Substitutions in a minibinder against a Bacteroidales RloB domain-containing protein

The target is an RloB domain-containing protein from Bacteroidales.

Target sequence: MRKRKISKKKEPRTVFLVICEGETEREYVEILKLWYRLPVVIKTRVSGNKINQRLVDQYIYELGLDKDDDYRVFFVYDADIKDIVHRLKCMQGTLILSNPCIELWFMLHSKKFGKVCDSASIVKELKSSDTVWTNYQKGQFSYDQSKFLMTHTNKASENASKLRWPDNPSTNMSVFIDSLESVKKY

Starting binder sequence: MSEEEKEIQTNAKIALLAARAFAENKAKAGNPDFKEYYEELKEFDLDPPVDLEEVEEFIEFVKSKGKKSKDIKEFLAMLEELRSILQ

A model of the two together, with the target as the first chain:
């Protein structure tokens, strides 16, 4: 069926360990990884509700990282489970929260939004916000959805800046974007 | 590699990721055809340049199964987009 290339070059670079609540967050970060072609190594993990410091330490160990290595930890989570948010606030790393869910961030690529909503309502608003989102499904992005996200990031960050984090609705995903931009070599 | 070639490869890798995520989601929803397709797409290495011949071989593999469901048609459309990016 398919032959795989096995040769890889490993160079010392800054590592971003991005711990995602679910597959939607992971897939979004994977798109960012591919799109930006950054000099930083981005490694993603999906931890869900089982996140704790022991699991984070396990991920760091699996990556072969120690205290002398240059790495940062990010948590990319929805803010709809209060116990998980409280736990994350006590952990070492940068907390990226979308309230009520990451689909708010996607919708902000298309339009402003400031109304208190639950996650289901946000997904409905996303699907009606632009034709690119009509067929949106959790955990995946079409090619056109991915390109839309990457070409409208500045608009999303501007729209997010008008919201009061961490209230409903809000997101600080722009902090993660800014962190990526800060390591860019241009 | 030129900047144009790098951009083509970036777009191809995004399209490949989209097809892989689609197959994974259909496999998780209980469609065994997509479990096989997802496992095959996991073998694609995103670090080397995405190879047009490998994409074309995979398209023919999927077509060889003879399935015509709505999901298979959508999946094939995603793979054809990937192919078109590489041409």
């Amino acid at each position: 069926m398919r032959k795989r290339k096995i040769s890889k070059k490993k160079e010392p670079r800054t590592v971003f360990l991005v711990i995602c609540e679910g597959e939607t967050e992971r897939e979004y970060v994977e798109i960012l990884k591919l799109w930006y072609r950054l000099p930083v190594v981005i490694k993603t993990r999906v931890s869900g509700n089982k996140i704790n410091q022991r699991l984070v330490d396990q991920y760091i160990y699996e990556l072969g990282l120690d205290k002398d290595d240059d790495y940062r930890v990010f948590f990319v989570y929805d803010a709809d489970i209060k116990d998980i948010v409280h736990r994350l606030k006590c952990m070492q790393g940068t907390l990226i929260l979308s309230n009520p869910c990451i689909e708010l961030w996607f919708m902000l690529h298309s339009k402003k939004f400031g109304k208190v909503c639950d996650s289901a309502s946000i997904v409905k608003e996303l699907k009606s916000s632009d034709t690119v989102w009509t067929n949106y499904q959790k955990g995946q992005f079409s090619y056109d959805q991915s390109k839309f996200l990457m070409t409208h990031t500045n608009k999303a960050s501007e729209n997010a800046s008008k919201l009061r984090w961490p209230d409903n609705p809000s997101t600080n995903m722009s902090v993660f974007i800014d962190s990526l931009e800060s390591v860019k070599k241009y | 590699m030129s900047e144009e070639e790098k951009e083509i490869q970036t777009n191809a890798k995004i399209a490949l990721l989209a097809a892989r995520a689609f197959a994974e989601n259909k496999a998780k929803a209980g469609n065994p055809d997509f479990k096989e397709y997802y496992e095959e797409l996991k073998e694609f290495d995103l670090d080397p340049p995405v190879d047009l011949e490998e994409v074309e071989e995979f398209i023919e593999f999927v077509k060889s199964k003879g399935k015509k469901s709505k999901d298979i048609k959508e999946f094939l459309a995603m793979l054809e987009e990937l192919r078109s990016i590489l041409q």

Every structure and binding outcome here is a computed prediction, and nothing has been measured.

The first variant makes two substitutions in the starting binder, our initial reference: E43D and E81D. Glu43 in helix 2 has no stable target contact, while Glu81 in helix 4 rests on target Tyr143, near the like-charged Asp144. The pair scores far below the reference and yields no reliable bound pose. Aspartate may keep the repulsion at 81 while losing the reach to Tyr143, though neither change is tested alone.

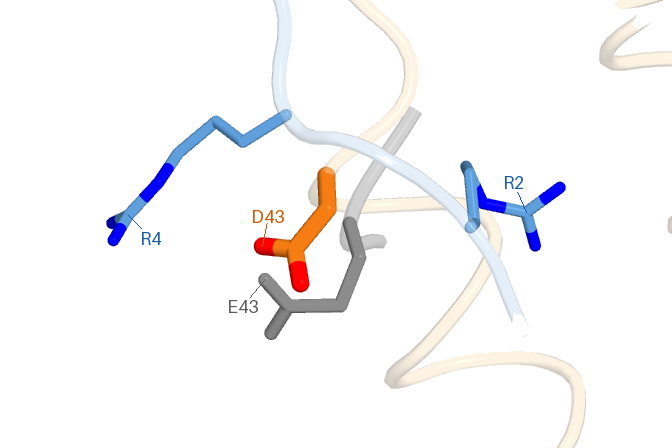
E43D near target Arg2 and Arg4, with the old side chain gray, the new one orange and target residues blue. Each close-up shows one of several predicted models, with close polar atoms joined by dashes; a bond that most other predictions lack is treated as absent in the text.

A18K replaces a helix 1 alanine that sits against target Ser142. It is predicted to be strongly deleterious, and the binder can no longer be placed with confidence. A site that fits a methyl group probably lacks room for lysine.

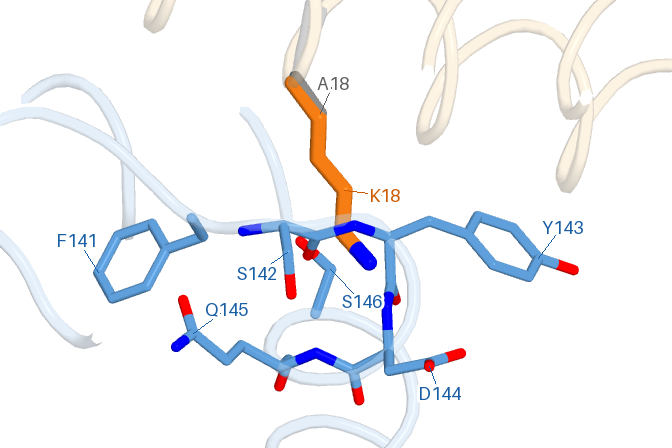
A18K laid onto the reference pose, beside target residues Phe141 through Ser146.

Next come L17E and D45E. Leu17 in helix 1 lies against target Glu30, Ile31 and Leu34, whereas the binder's loop residue Asp45 makes no lasting contact. This variant is expected to reduce affinity sharply. There is no dependable complex to inspect, but L17E is the likelier cause, since it puts a carboxylate beside two hydrophobic side chains and another acid.

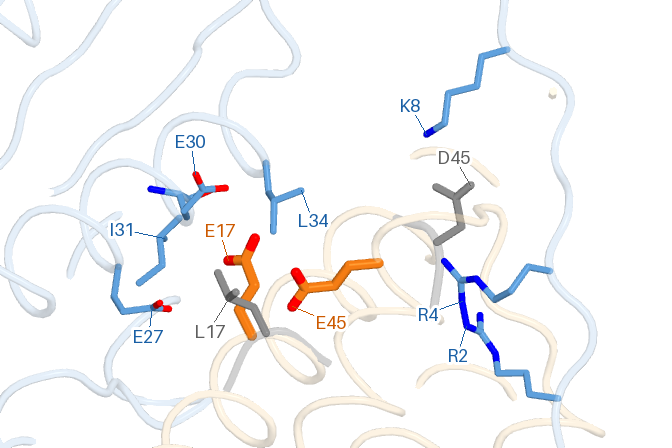
L17E and D45E laid onto the reference pose, with target residues including Glu30, Ile31 and Leu34.

F22Y and E43K alter Phe22 in helix 1, which only grazes target Gln140, and the noncontacting Glu43. The variant scores far above the reference and takes its place. Tyr22 still just brushes Gln140 and Lys43 finds no steady partner, although binder Thr10 gains a hydrogen bond to target Arg37. Contacts at the substituted sites don't explain the gain, and neither substitution can be credited alone.

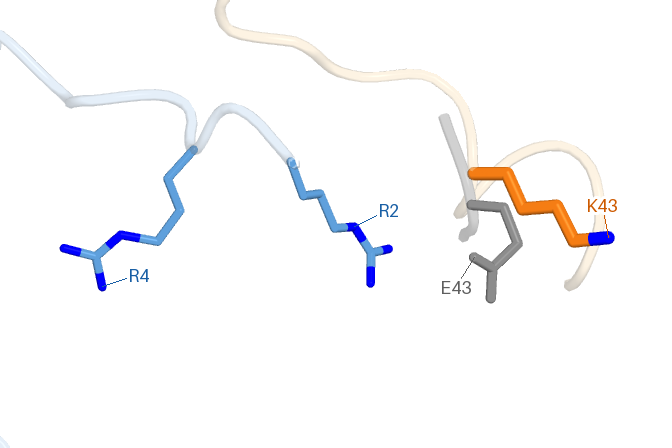
E43K, with target Arg2 and Arg4.

A15Y and A18Y put aromatic rings on helix 1, where the alanines touch target Tyr143 and Ser142, respectively. Together they are expected to hurt badly, and no convincing pose emerges. Crowding would fit the A18K result, as this face of the helix seems to lie very close to the target.

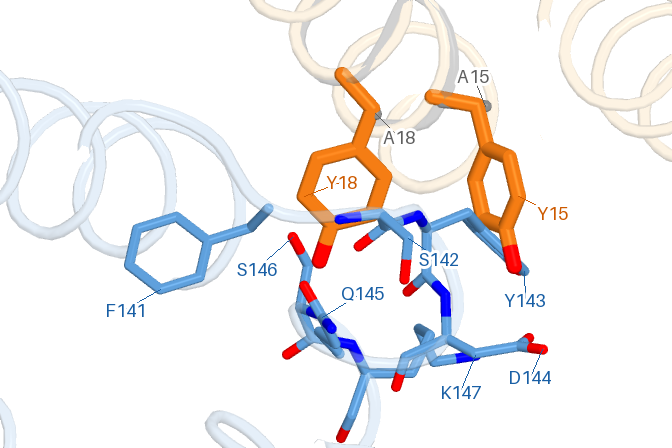
A15Y and A18Y laid onto the reference pose, beside target residues Phe141 through Lys147.

E81Q changes only the binder glutamate that lies on target Tyr143 next to Asp144. It is expected to enhance affinity greatly, and the variant becomes the reference. Gln81 keeps the Tyr143 contact and hydrogen bonds to Asp144, while binder Leu17 picks up target Glu27. The likely explanation is that an amide offers the same reach as the acid without repelling Asp144.

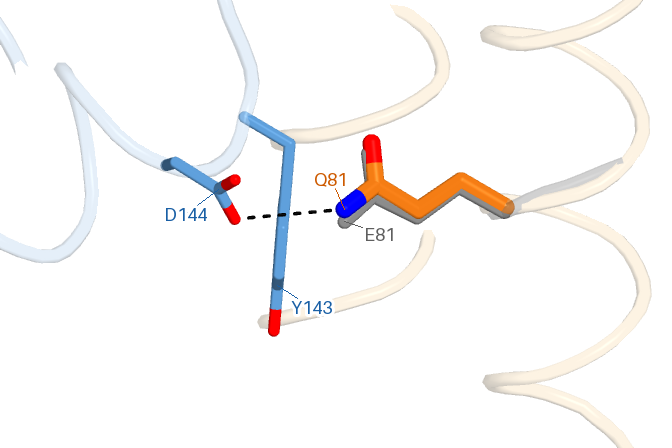
E81Q, with target Tyr143 and Asp144.

The next variant combines A18S, at the contact with target Ser142, and I85K, where a helix 4 isoleucine leans on target Tyr143. The combination is predicted to be neutral and is not kept. Ser18 still touches Ser142 and adds hydrogen bonds to the target backbone at Phe141 and Tyr143, and Lys85 stays against Tyr143. However, target Glu27 loses its contact with binder Leu17 and now sits near the like-charged binder Glu24. Serine appears small enough to fit, and the gains and losses may cancel.

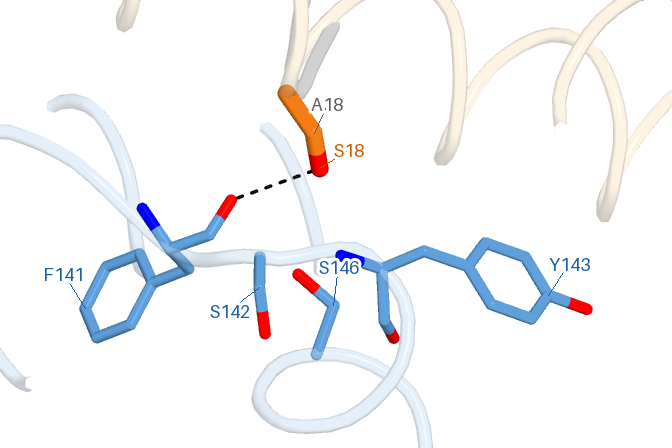
A18S, with target Phe141, Ser142, Tyr143 and Ser146.

N11F and I14V both lie in helix 1. Asn11 touches target Tyr143 and hydrogen bonds to Lys147, and Ile14 contacts target Leu34 and Tyr143. This pair scores far below the reference. Phe11 meets target Trp35 and Tyr143 but cannot make the Lys147 bond, while Val14 keeps both partners. The backbone hydrogen bond from binder Lys6 to target Arg37 also disappears. Lost polar contacts, a looser fit from the smaller valine, or both could be responsible.

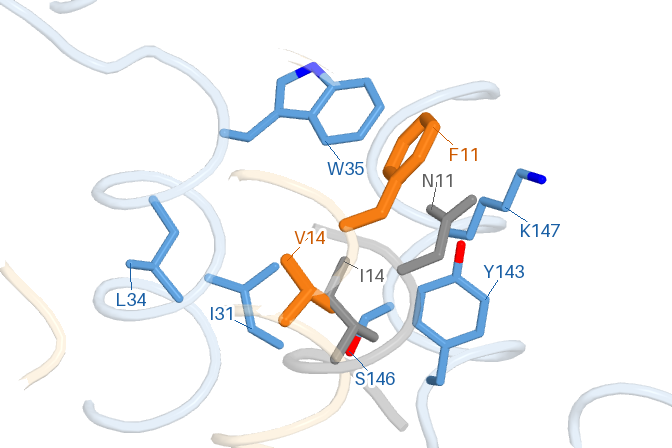
N11F and I14V, with target residues including Leu34, Trp35, Tyr143 and Lys147.

A21R replaces a helix 1 alanine touching target Gln140, and Q81E restores the acid where glutamine bonds to target Asp144. The variant scores about level with the reference, which stays. Arg21 keeps the Gln140 contact and forms a salt bridge with target Glu27, though it approaches target Arg26, whose salt bridge to binder Glu24 is lost. Glu81 again faces a like charge. Given how much E81Q helps alone, Arg21 plausibly compensates for its reversal.

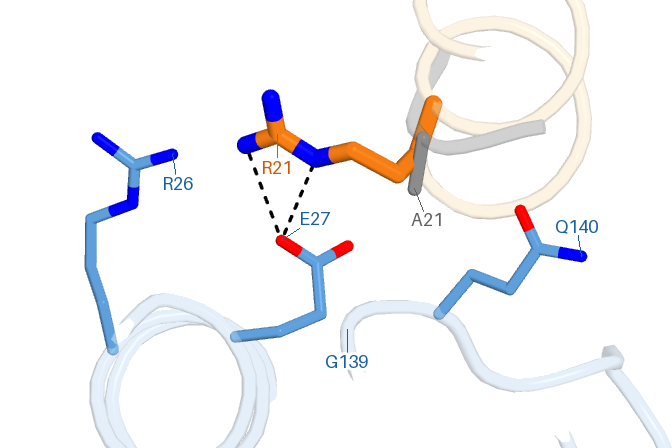
A21R, with target Arg26, Glu27, Gly139 and Gln140.

T10V swaps a hydroxyl for a methyl on a helix 1 residue that touches target Trp35 and hydrogen bonds to Arg37. Little change in affinity is expected, so threonine stays. Val10 nestles against both target residues, but the Arg37 hydrogen bonds from binder positions 10 and 6 are gone. Packing by a similarly shaped side chain may make up the difference.

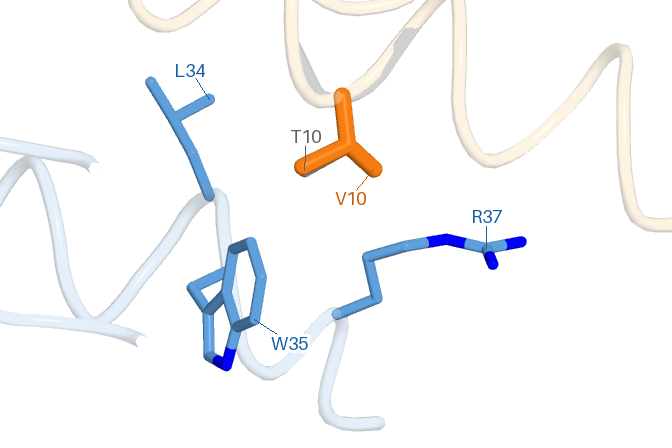
T10V, with target Leu34, Trp35 and Arg37.

A18E tries an acid at the binder alanine facing target Ser142. The substitution is predicted to be highly deleterious, leaving no trustworthy pose. Since lysine and glutamate both fail while serine is tolerated, size or the cost of burying a charge is a better explanation than the sign of that charge.

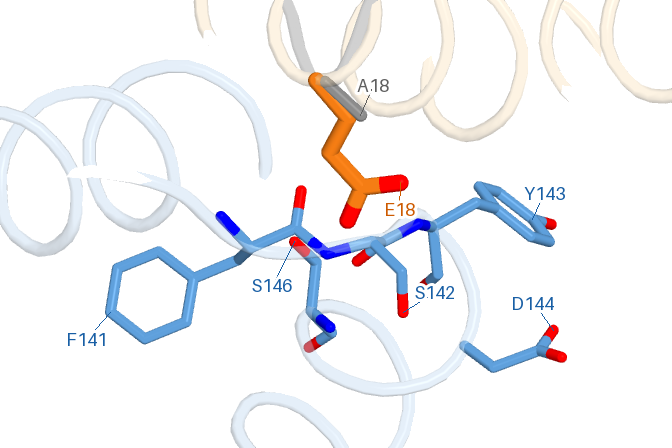
A18E laid onto the reference pose, with target residues including Ser142, Tyr143 and Asp144.

A19V enlarges the next alanine in helix 1, which has no consistent target contact. It is predicted to be neutral and is not carried forward. Val19 makes no steady contact either, although binder Ile14 gains one with target Ile31. The extra bulk presumably lies outside the interface.

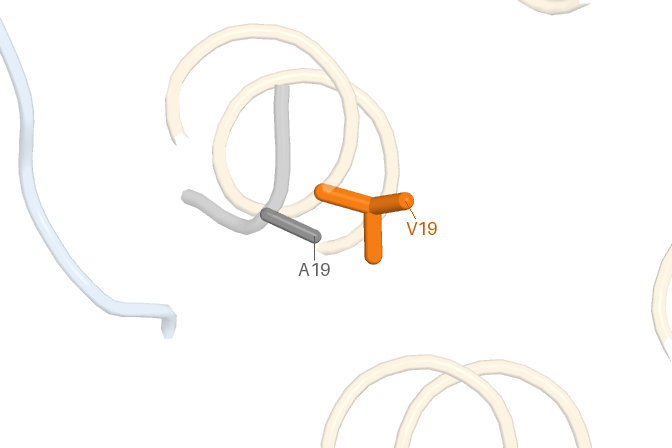
A19V, with no target residue close enough to be drawn.

N11I and Q81Y replace two binder amides that touch target Tyr143 and hydrogen bond to Lys147 and Asp144, respectively. A large reduction in affinity is expected, and the binding mode becomes uncertain. Losing the Lys147 bond would match the N11F variant, but a bulky ring at 81 could also contribute.

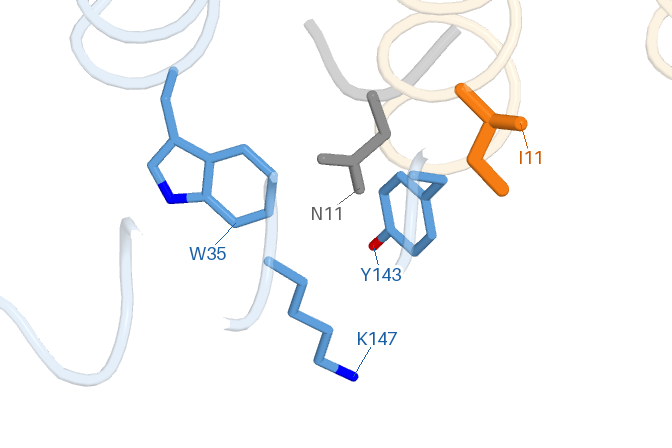
N11I, with target Trp35, Tyr143 and Lys147.

E7K reverses a helix 1 charge that only skims target Arg37, while Q81F replaces the glutamine contacting target Tyr143 and Asp144. The result scores far below the reference, without a credible pose. Lys7 might repel Arg37, and Phe81 would offer Asp144 no polar partner, but the two effects cannot be separated.

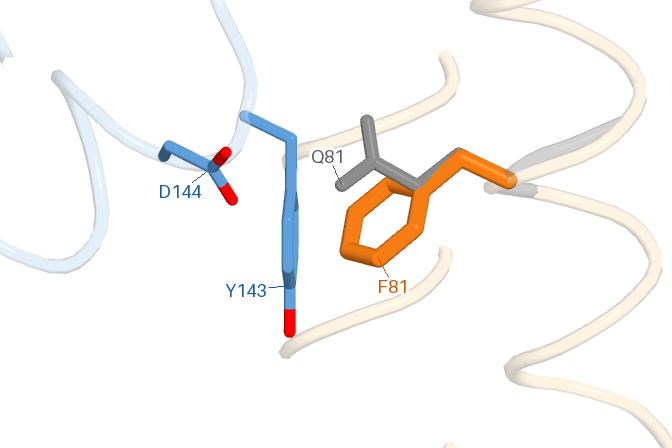
Q81F laid onto the reference pose, with target Tyr143 and Asp144.

E24R comes paired with P48E. Glu24 in helix 1 forms a salt bridge with target Arg26 but sits near target Glu23, and the binder's loop residue Pro48 has no stable contact. The pair is predicted to be beneficial, by less than the earlier gains, and becomes the reference. Arg24 lies against Glu23, forms salt bridges with target Glu23 and Glu27, and hydrogen bonds to the backbone of target Gly139. Glu48 finds no steady partner, so better charge matching at 24 is the likely, though unisolated, cause. Binder Leu17 loses its Glu27 contact and Gln81 its bond to Asp144, which suggests that removing the charge at 81 may matter more than that bond.

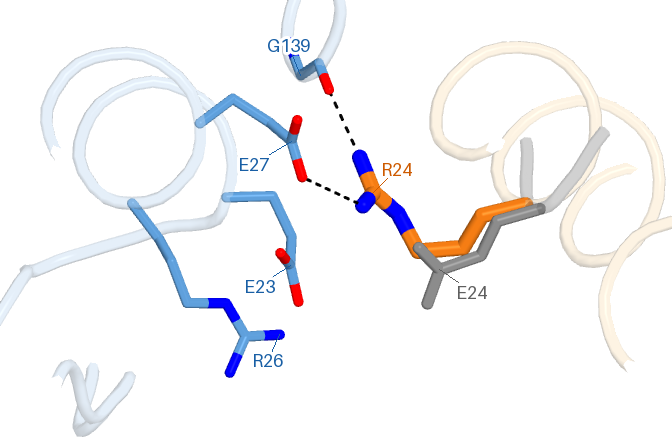
E24R, with target Glu23, Arg26, Glu27 and Gly139.

This last variant is the best overall. It carries F22Y, E24R, E43K, P48E and E81Q, scores far above the start, and has a confidently predicted interface.

Final binder sequence: MSEEEKEIQTNAKIALLAARAYARNKAKAGNPDFKEYYEELKKFDLDEPVDLEEVEEFIEFVKSKGKKSKDIKEFLAMLEQLRSILQ

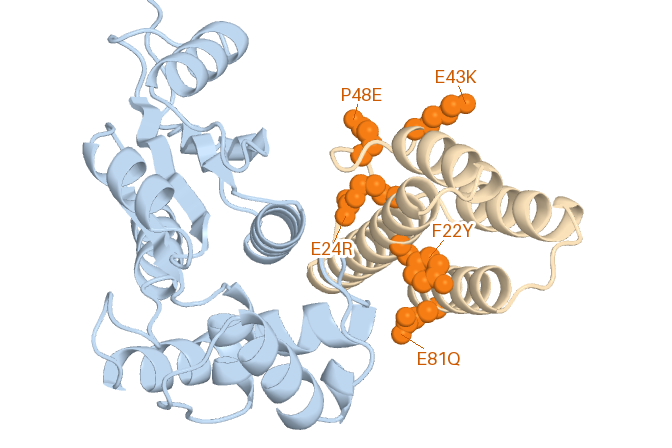
The final complex, with the target pale blue, the binder pale orange and side chains that differ from the start as orange spheres.

The predictions favor a binder whose helix 1 carries most of the interface. Hydrophobic Ile14 and Leu17 cover target Ile31 and Leu34, and threonine or valine at 10 meets target Trp35. Binder positions 11, 14 and 15 gather around target Tyr143, joined by 81 and 85 from helix 4. Position 18 needs to be small, alanine or serine, and alanine is the safer choice at 15. Around this core, the favored side chains are polar: Asn11 for target Lys147, Gln81 beside target Asp144, and arginine at 24, or possibly 21, for the target's acidic Glu23 and Glu27 patch. Tyr22 and Lys43 are worth keeping together, although their benefit is unexplained. The predictions disfavor large or charged residues at 18 and an acid at 81. From paired substitutions only, they also argue against an acid at 17, hydrophobic replacements at 11 and aromatic rings at 81.